# Substitutions in a minibinder against a 2-nitropropane dioxygenase

The target is 2-nitropropane dioxygenase (nitronate monooxygenase) from Bacteria candidate phyla, possibly a single domain of it.

Target sequence: MTPVDRLNELLEAERAGVETLSRLFPEARTPEMRKLFEQVRDDEAWSCAGLARSVKTLGAVMSEKKGDFAGKVMAEPTLAARLKLLNRGQMWVVKRLDALLGETLPQSVSEFLAVMKARHLANIAACDKLAESLR

Starting minibinder sequence: VTDERVEALLRELEQILGEPVDDLDPSSRRQFEAFARFVSRDPRFQDPSQEALRRAALEAFVAAHRAAR

Predicted complex (target, then binder):
Amino acid sequence: MTPVDRLNELLEAERAGVETLSRLFPEARTPEMRKLFEQVRDDEAWSCAGLARSVKTLGAVMSEKKGDFAGKVMAEPTLAARLKLLNRGQMWVVKRLDALLGETLPQSVSEFLAVMKARHLANIAACDKLAESLR
Amino acid sequence: VTDERVEALLRELEQILGEPVDDLDPSSRRQFEAFARFVSRDPRFQDPSQEALRRAALEAFVAAHRAAR
Repeated sequence: MTPVDRLNELLEAERAGVETLSRLFPEARTPEMRKLFEQVRDDEAWSCAGLARSVKTLGAVMSEKKGDFAGKVMAEPTLAARLKLLNRGQMWVVKRLDALLGETLPQSVSEFLAVMKARHLANIAACDKLAESLR
Repeated sequence: VTDERVEALLRELEQILGEPVDDLDPSSRRQFEAFARFVSRDPRFQDPSQEALRRAALEAFVAAHRAAR
């Protein structure tokens, strides 16, 4: 896969992530849960914008597609199971980011991807903590 | 301005990792520095009540680095 193909694959996944968090938001029963879901959704949206800019920086056309991950998450029977599946999706993104960070890319793109990875790992830790507290 | 906070976070990451960050390949060093800068600036990690979350994020970062090796 080319770097542009990888960036567009991530963009499609992050769009699905924004939808997933929008669907999860009504299940946030406490102010703490609402703040976390808002933060994860905002980070997913921030990632969409940065991925789109990165595709443009490489001189390519961004995908207009969105993955079907939100439906898979909402099919899980409990909020804890939904958060665990969400985190598997976020780890899938981290693995793809690691592959891209091994490529020769413009500095601005590599810096963005490193911050995107950092945000995903922080959100994974927070969502794991929440999921454990729901057991 | 944040150099002392970033340095302290890098030392903490080294303790979790078990080796100096300076001994890592250049790409990994840049990622550790980016992560430390992110944690030093993000408001959710400046709250003392969120210390357990901050620590969990550092551990998750090191675990991801090990898995990518």

Every structure and every effect on binding described here was computed, and none was measured in an experiment.

## 1. D47G

The D47G mutant performed about the same in silico as its parent, the starting design. Position 47 lay in a binder loop, where neither aspartate nor glycine made lasting contact with the target, so removing the charge probably mattered little. Elsewhere, binder Ala57 lost its contact with target Ala122. The parent was retained.

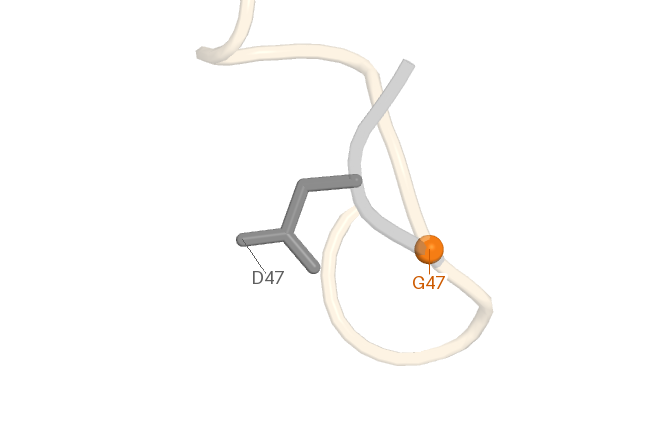
D47G in close-up, with the old side chain in gray and the new one in orange; target residues, otherwise blue, are too distant to be drawn. Dashes in these pictures mark polar contacts in a single prediction; the description keeps to bonds found in a majority of the models.

## 2. A34G

With A34G, predicted affinity decreased. Ala34, in the binder's second helix, had only grazed target Ala114, and the mutant could not be placed reliably on the target. Glycine removes the methyl group and makes a helix more flexible, and either effect may have contributed. The substitution was dropped.

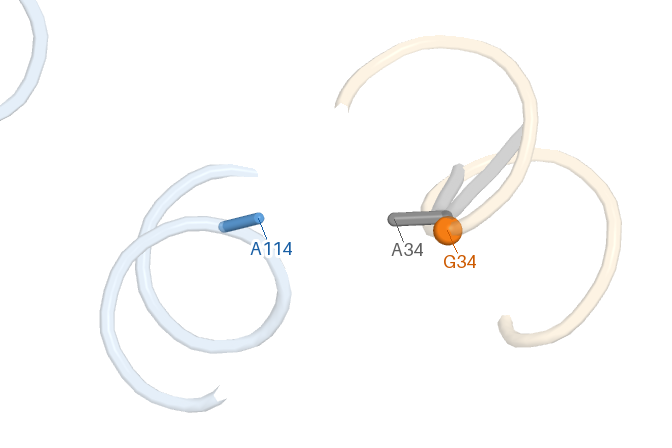
A34G beside target Ala114.

## 3. A34K

A34K was predicted to impair binding. It replaced the methyl group near target Ala114 with a long, positively charged side chain, and no dependable model of the complex emerged. A charge may be poorly suited to the nonpolar surface of target Ala114 and Val115, though there were no new contacts to confirm this. Ala34 stayed.

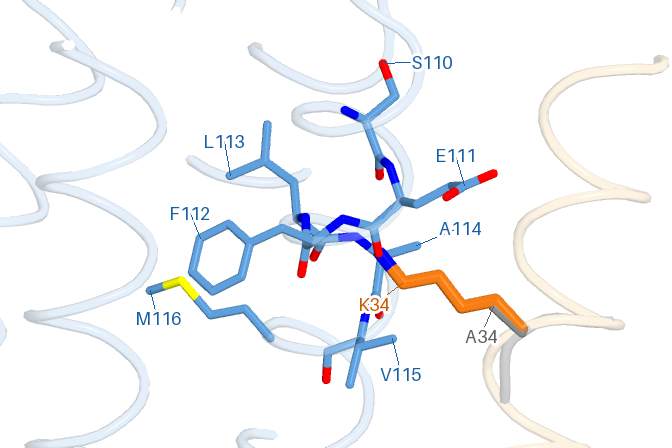
A34K overlaid on the parent's pose, with target residues Ser110 to Met116.

## 4. A64N

The A64N mutant was expected to be a much stronger binder. In the binder's third helix, Ala64 had rested against target Leu121. Asn64 kept that contact and added a hydrogen bond to target Asp98. The amide of asparagine can donate a hydrogen bond to a carboxylate, and this pairing was the likely source of the gain. The mutant became the parent.

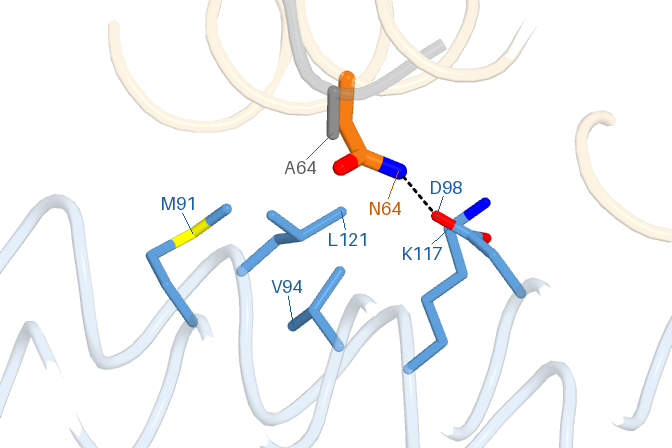
A64N among target Met91, Val94, Asp98, Lys117 and Leu121.

## 5. A34G and F38Q

Together, A34G and F38Q greatly decreased predicted affinity. Both positions lay in the binder's second helix. In the parent, Ala34 sat against target Ala114, while Phe38 covered target Ala118, Arg119 and Ala122. The mutant had no reliable binding arrangement.

Small alanines leave a helix surface open to a broad aromatic ring, which a polar glutamine would probably replace poorly. However, A34G had already been unfavorable in an earlier parent, so the cost of F38Q could not be separated out. Neither substitution was kept.

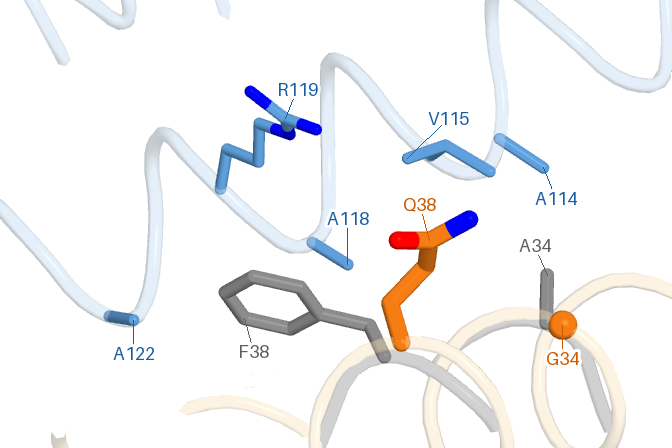
F38Q and A34G overlaid on the parent's pose, with target Ala114, Val115, Ala118, Arg119 and Ala122.

## 6. L53T and N64L

The mutant combining L53T and N64L underperformed by a wide margin in silico. In the parent's third helix, Leu53 had lain over target Ala125 and Ala126, and Asn64 had linked to target Asp98 while touching Leu121. The mutant's position on the target was uncertain. Threonine offers less nonpolar surface than leucine, and a leucine side chain cannot hydrogen-bond to aspartate, so either change could have been responsible. The parent remained in place.

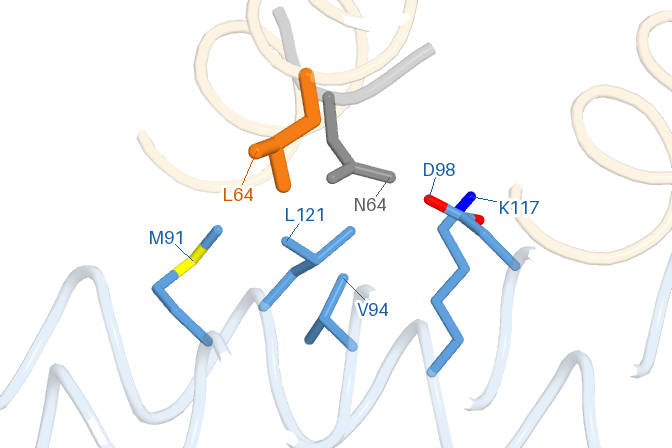
N64L with target Met91, Val94, Asp98, Lys117 and Leu121.

## 7. A34Q

A34Q was predicted to improve binding greatly. The contacts did not explain why: Ala34 had sat against target Ala114, whereas Gln34 only brushed it. In addition, binder Gln31 lost contact with target Leu101, binder Phe45 lost contact with target Ala122, and binder Arg44 came near the similarly charged target Arg119. Glutamine is neutral and well suited to helices, but no new favorable interaction was evident. This mutant, carrying Gln34 and Asn64, became the parent.

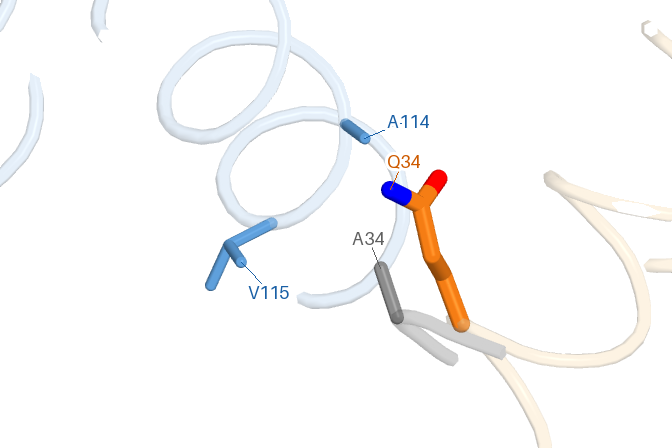
A34Q beside target Ala114 and Val115.

## 8. R44D

Predicted affinity fell sharply with R44D. From the loop between the binder's second and third helices, Arg44 had leaned on target Gln39, formed a salt bridge with Asp43 and hydrogen-bonded to Asn123, despite the nearby positive charge of Arg119. The mutant gave no trustworthy complex. Aspartate is much shorter and would bring a negative charge toward target Asp43, so it probably could not reproduce these interactions. Arg44 was retained.

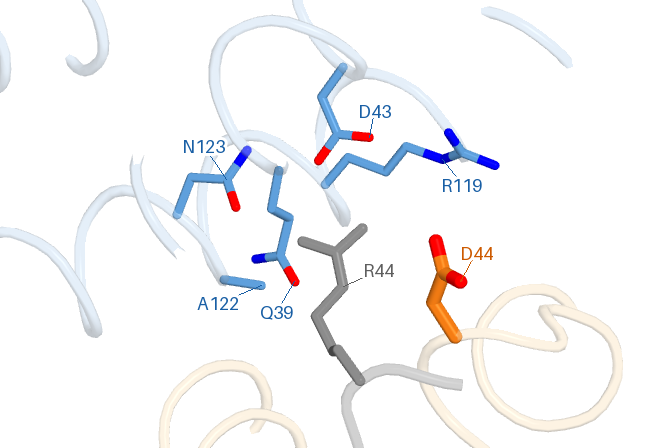
R44D with target Gln39, Asp43, Arg119, Ala122 and Asn123.

## 9. R44A and N64A

The R44A and N64A double mutant was expected to be a far weaker binder. It removed the side chains that had connected the binder's loop to target Asp43 and Asn123 and its third helix to target Asp98, and it could not be modelled reliably in a bound state. Reversing the favorable A64N substitution probably contributed, but the share due to R44A was unknown. Both were discarded.

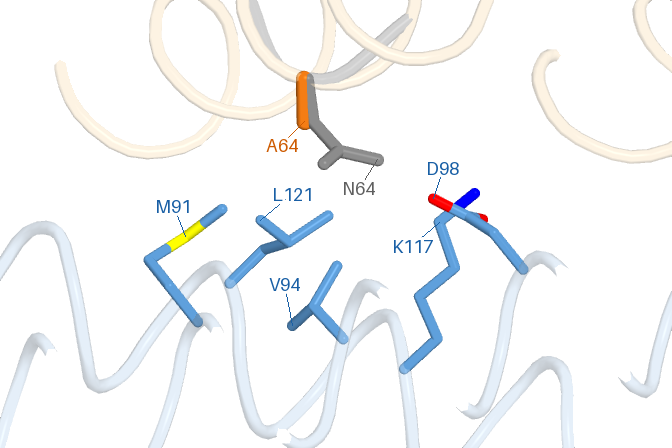
N64A overlaid on the parent's pose, with target Met91, Val94, Asp98, Lys117 and Leu121.

## 10. Q34S and R44N

Combining Q34S with R44N was predicted to impair binding severely. Binder Gln34 had made only glancing contact with target Ala114, while Arg44 had engaged target Gln39, Asp43 and Asn123. The mutant's binding arrangement was unresolved. Asparagine can form hydrogen bonds but lacks the reach and charge of arginine. Serine also gave up the glutamine that had helped earlier, so neither change could be singled out. The parent was unchanged.

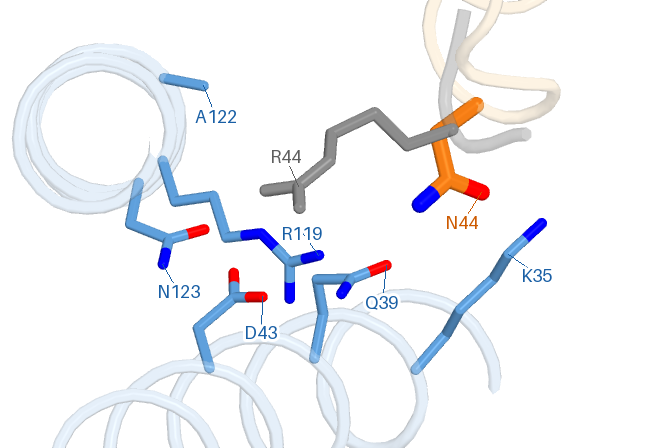
R44N overlaid on the parent's pose, with target Lys35, Gln39, Asp43, Arg119, Ala122 and Asn123.

## 11. Q31T and R44K

With Q31T and R44K, the design greatly underperformed its parent in silico. Gln31, in the binder's second helix, had hydrogen-bonded to target Lys117, and the shorter threonine might not span that gap. Lysine preserved the positive charge that Arg44 had offered target Asp43, but changed the shape of the charged group. Without a dependable bound model, this mutant alone could not show which change mattered, and it was set aside.

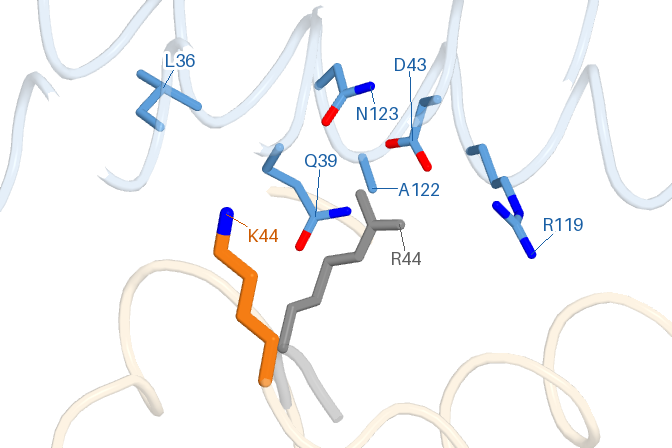
R44K from the double mutant overlaid on the parent's pose, with target Leu36, Gln39, Asp43, Arg119, Ala122 and Asn123.

## 12. R44K

R44K on its own caused a large decrease in predicted affinity. Again the binder could not be placed reliably, so this substitution was enough to account for the previous result, leaving the effect of Q31T unknown. Positive charge alone was evidently insufficient. Arginine's flat guanidinium group can donate hydrogen bonds in several directions, which may have let it engage target Asp43 and Asn123 while lying against Gln39. Arg44 stayed.

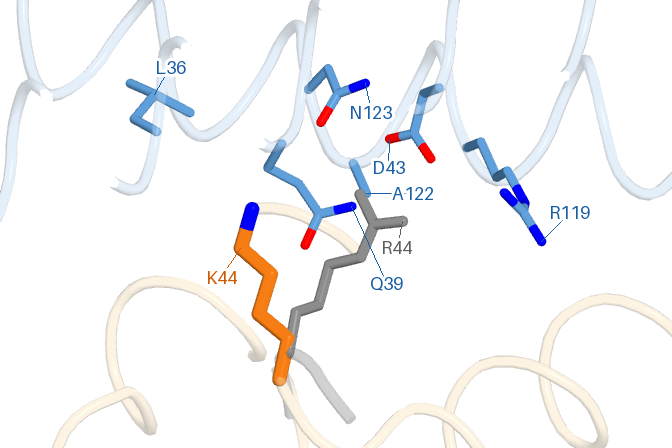
R44K overlaid on the parent's pose, with target Leu36, Gln39, Asp43, Arg119, Ala122 and Asn123.

## 13. N64Q

The N64Q mutant was expected to be a weaker binder. Like Asn64, Gln64 touched target Leu121, and it also reached Val94, but the hydrogen bond to Asp98 disappeared. The extra methylene group probably moved the amide out of position, and the added nonpolar contact did not appear to compensate. The parent kept Asn64.

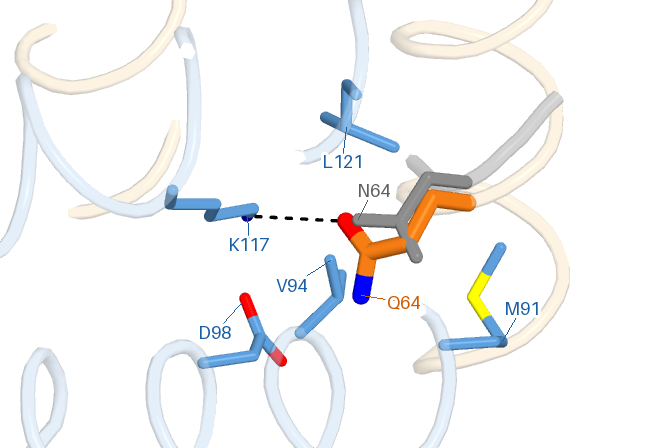
N64Q among target Met91, Val94, Asp98, Lys117 and Leu121.

## 14. Q34I

Q34I increased predicted affinity. Where Gln34 had skimmed target Ala114, Ile34 fitted against both Ala114 and Val115, a plausible match between a branched hydrocarbon side chain and a nonpolar patch. Nearby, binder Arg30 gained a salt bridge with target Glu111, and binder Gln31 regained contact with target Leu101, so some of the benefit may have been indirect. The mutant became the parent.

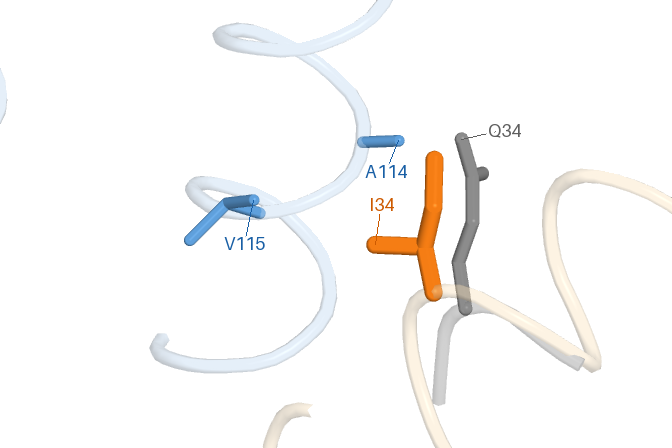
Q34I beside target Ala114 and Val115.

## 15. A60R and F61Y

The mutant carrying A60R and F61Y outperformed its parent in silico. In the binder's third helix, Ala60 had scarcely reached target Leu121. Arg60 lay along Leu121 and Ile124 and formed a salt bridge with Asp128, making use of both its hydrocarbon stem and its charged tip. Tyr61 kept the contact that Phe61 had made with target Leu121 and added one with Lys117.

Binder Arg44 meanwhile lost its salt bridge with target Asp43. The new contacts presumably outweighed that loss, but neither substitution was tested alone. Both were carried forward into the new parent.

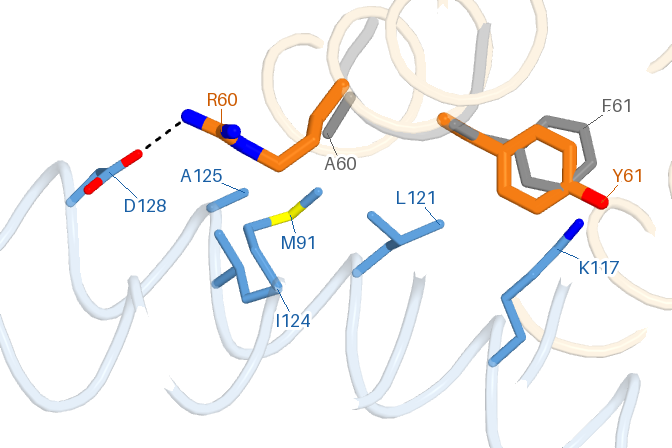
A60R and F61Y with target Met91, Lys117, Leu121, Ile124, Ala125 and Asp128.

## 16. R30N and F45W

R30N together with F45W was predicted to impair binding. In the binder's second helix, Asn30 made no persistent target contact in place of the salt bridge between Arg30 and target Glu111. Binder Ile34 also lost a contact it had in the parent with Glu111. In the loop, Trp45 touched target Ala122 just as Phe45 had, gaining no new partner. The losses around Glu111 offered a plausible explanation, although a cost from the larger ring could not be excluded. The pair was dropped.

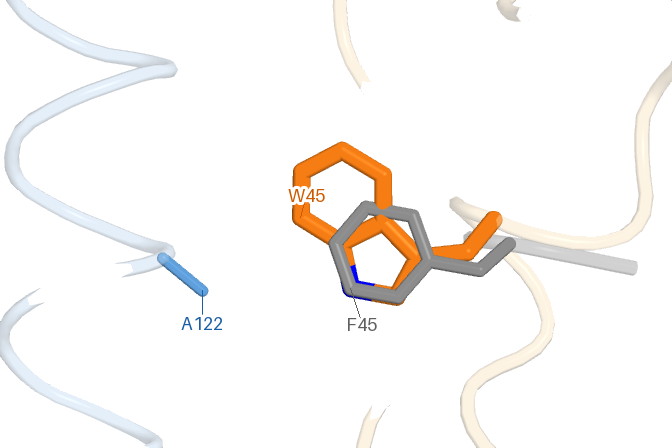
F45W beside target Ala122.

## 17. Q31E

Predicted affinity was essentially unchanged by Q31E. Binder Gln31 had touched target Leu101 and hydrogen-bonded to Lys117. Glu31 formed a salt bridge with Lys117, but lost the Leu101 contact and brought its negative charge near target Asp98, so attraction and repulsion may have cancelled.

Changes elsewhere were also mixed. Binder Arg44 recovered its salt bridge with target Asp43 but approached Arg119, while binder Phe45 lost contact with target Ala122 and binder Leu53 with target Ala125 and Lys129. The parent kept Gln31.

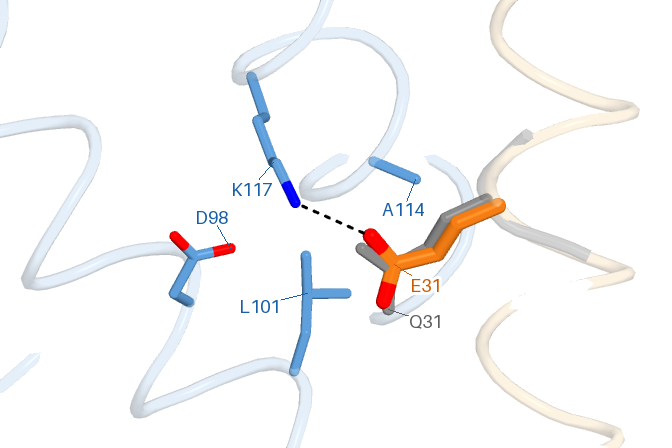
Q31E with target Asp98, Leu101, Ala114 and Lys117.

## 18. F35W

The F35W mutant was expected to be a much weaker binder. In the binder's second helix, both Phe35 and Trp35 rested on target Ala118. Binder Ile34 lost contact with target Glu111, and binder Arg44 regained its salt bridge with target Asp43. These modest shifts did not explain so large a decrease, though the bulkier indole ring may have fitted poorly. Phe35 was retained.

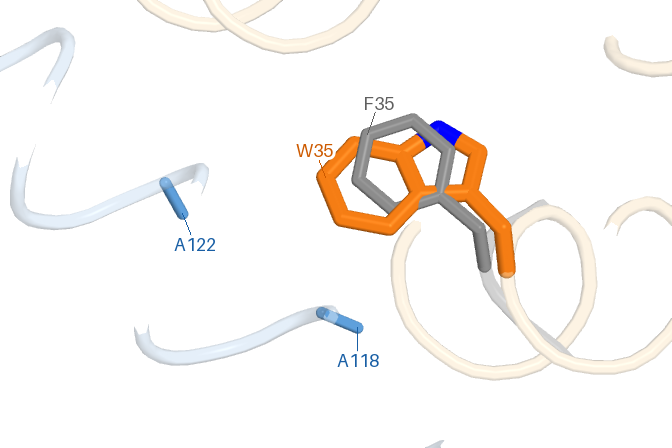
F35W beside target Ala118 and Ala122.

## The final design and what the target favors

The best design was mutant 15, which differed from the start by A34I, A60R, F61Y and A64N. It far outperformed the starting design in silico, and its interface was predicted with confidence.

Final sequence: VTDERVEALLRELEQILGEPVDDLDPSSRRQFEIFARFVSRDPRFQDPSQEALRRAALERYVANHRAAR

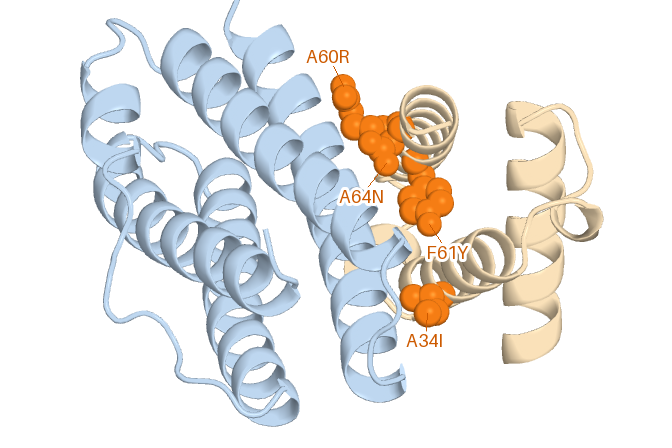
The final complex, with the target in pale blue, the binder in pale orange and the side chains that differ from the start as orange spheres.

The predictions favored nonpolar coverage of the alanine-rich target helix running from Glu111 to Lys129. Binder Ile34 met target Ala114 and Val115, while binder Phe35, Phe38, Phe45 and Ala57 covered the stretch around target Ala118 and Ala122. Binder Leu53 lay over target Ala125 and Ala126, and binder Tyr61 over target Lys117 and Leu121. The evidence for individual preferences varied: isoleucine at 34 and phenylalanine at 35 were supported by single substitutions, whereas positions 38, 45, 53, 60 and 61 were changed only in pairs and position 57 not at all.

Around this core, the models favored polar side chains of particular length and shape. Binder position 64 was best served by asparagine, which reached target Asp98. Position 44 called for arginine, which kept its contacts with target Gln39 and Asn123 even when the Asp43 salt bridge was absent. Arginines at binder positions 30 and 60 paired with target Glu111 and Asp128, and either glutamine or glutamate at 31 could engage target Lys117.

The predictions argued against glycine or lysine at binder position 34, tryptophan at 35, glutamine at 64 and replacing Arg44, even with lysine.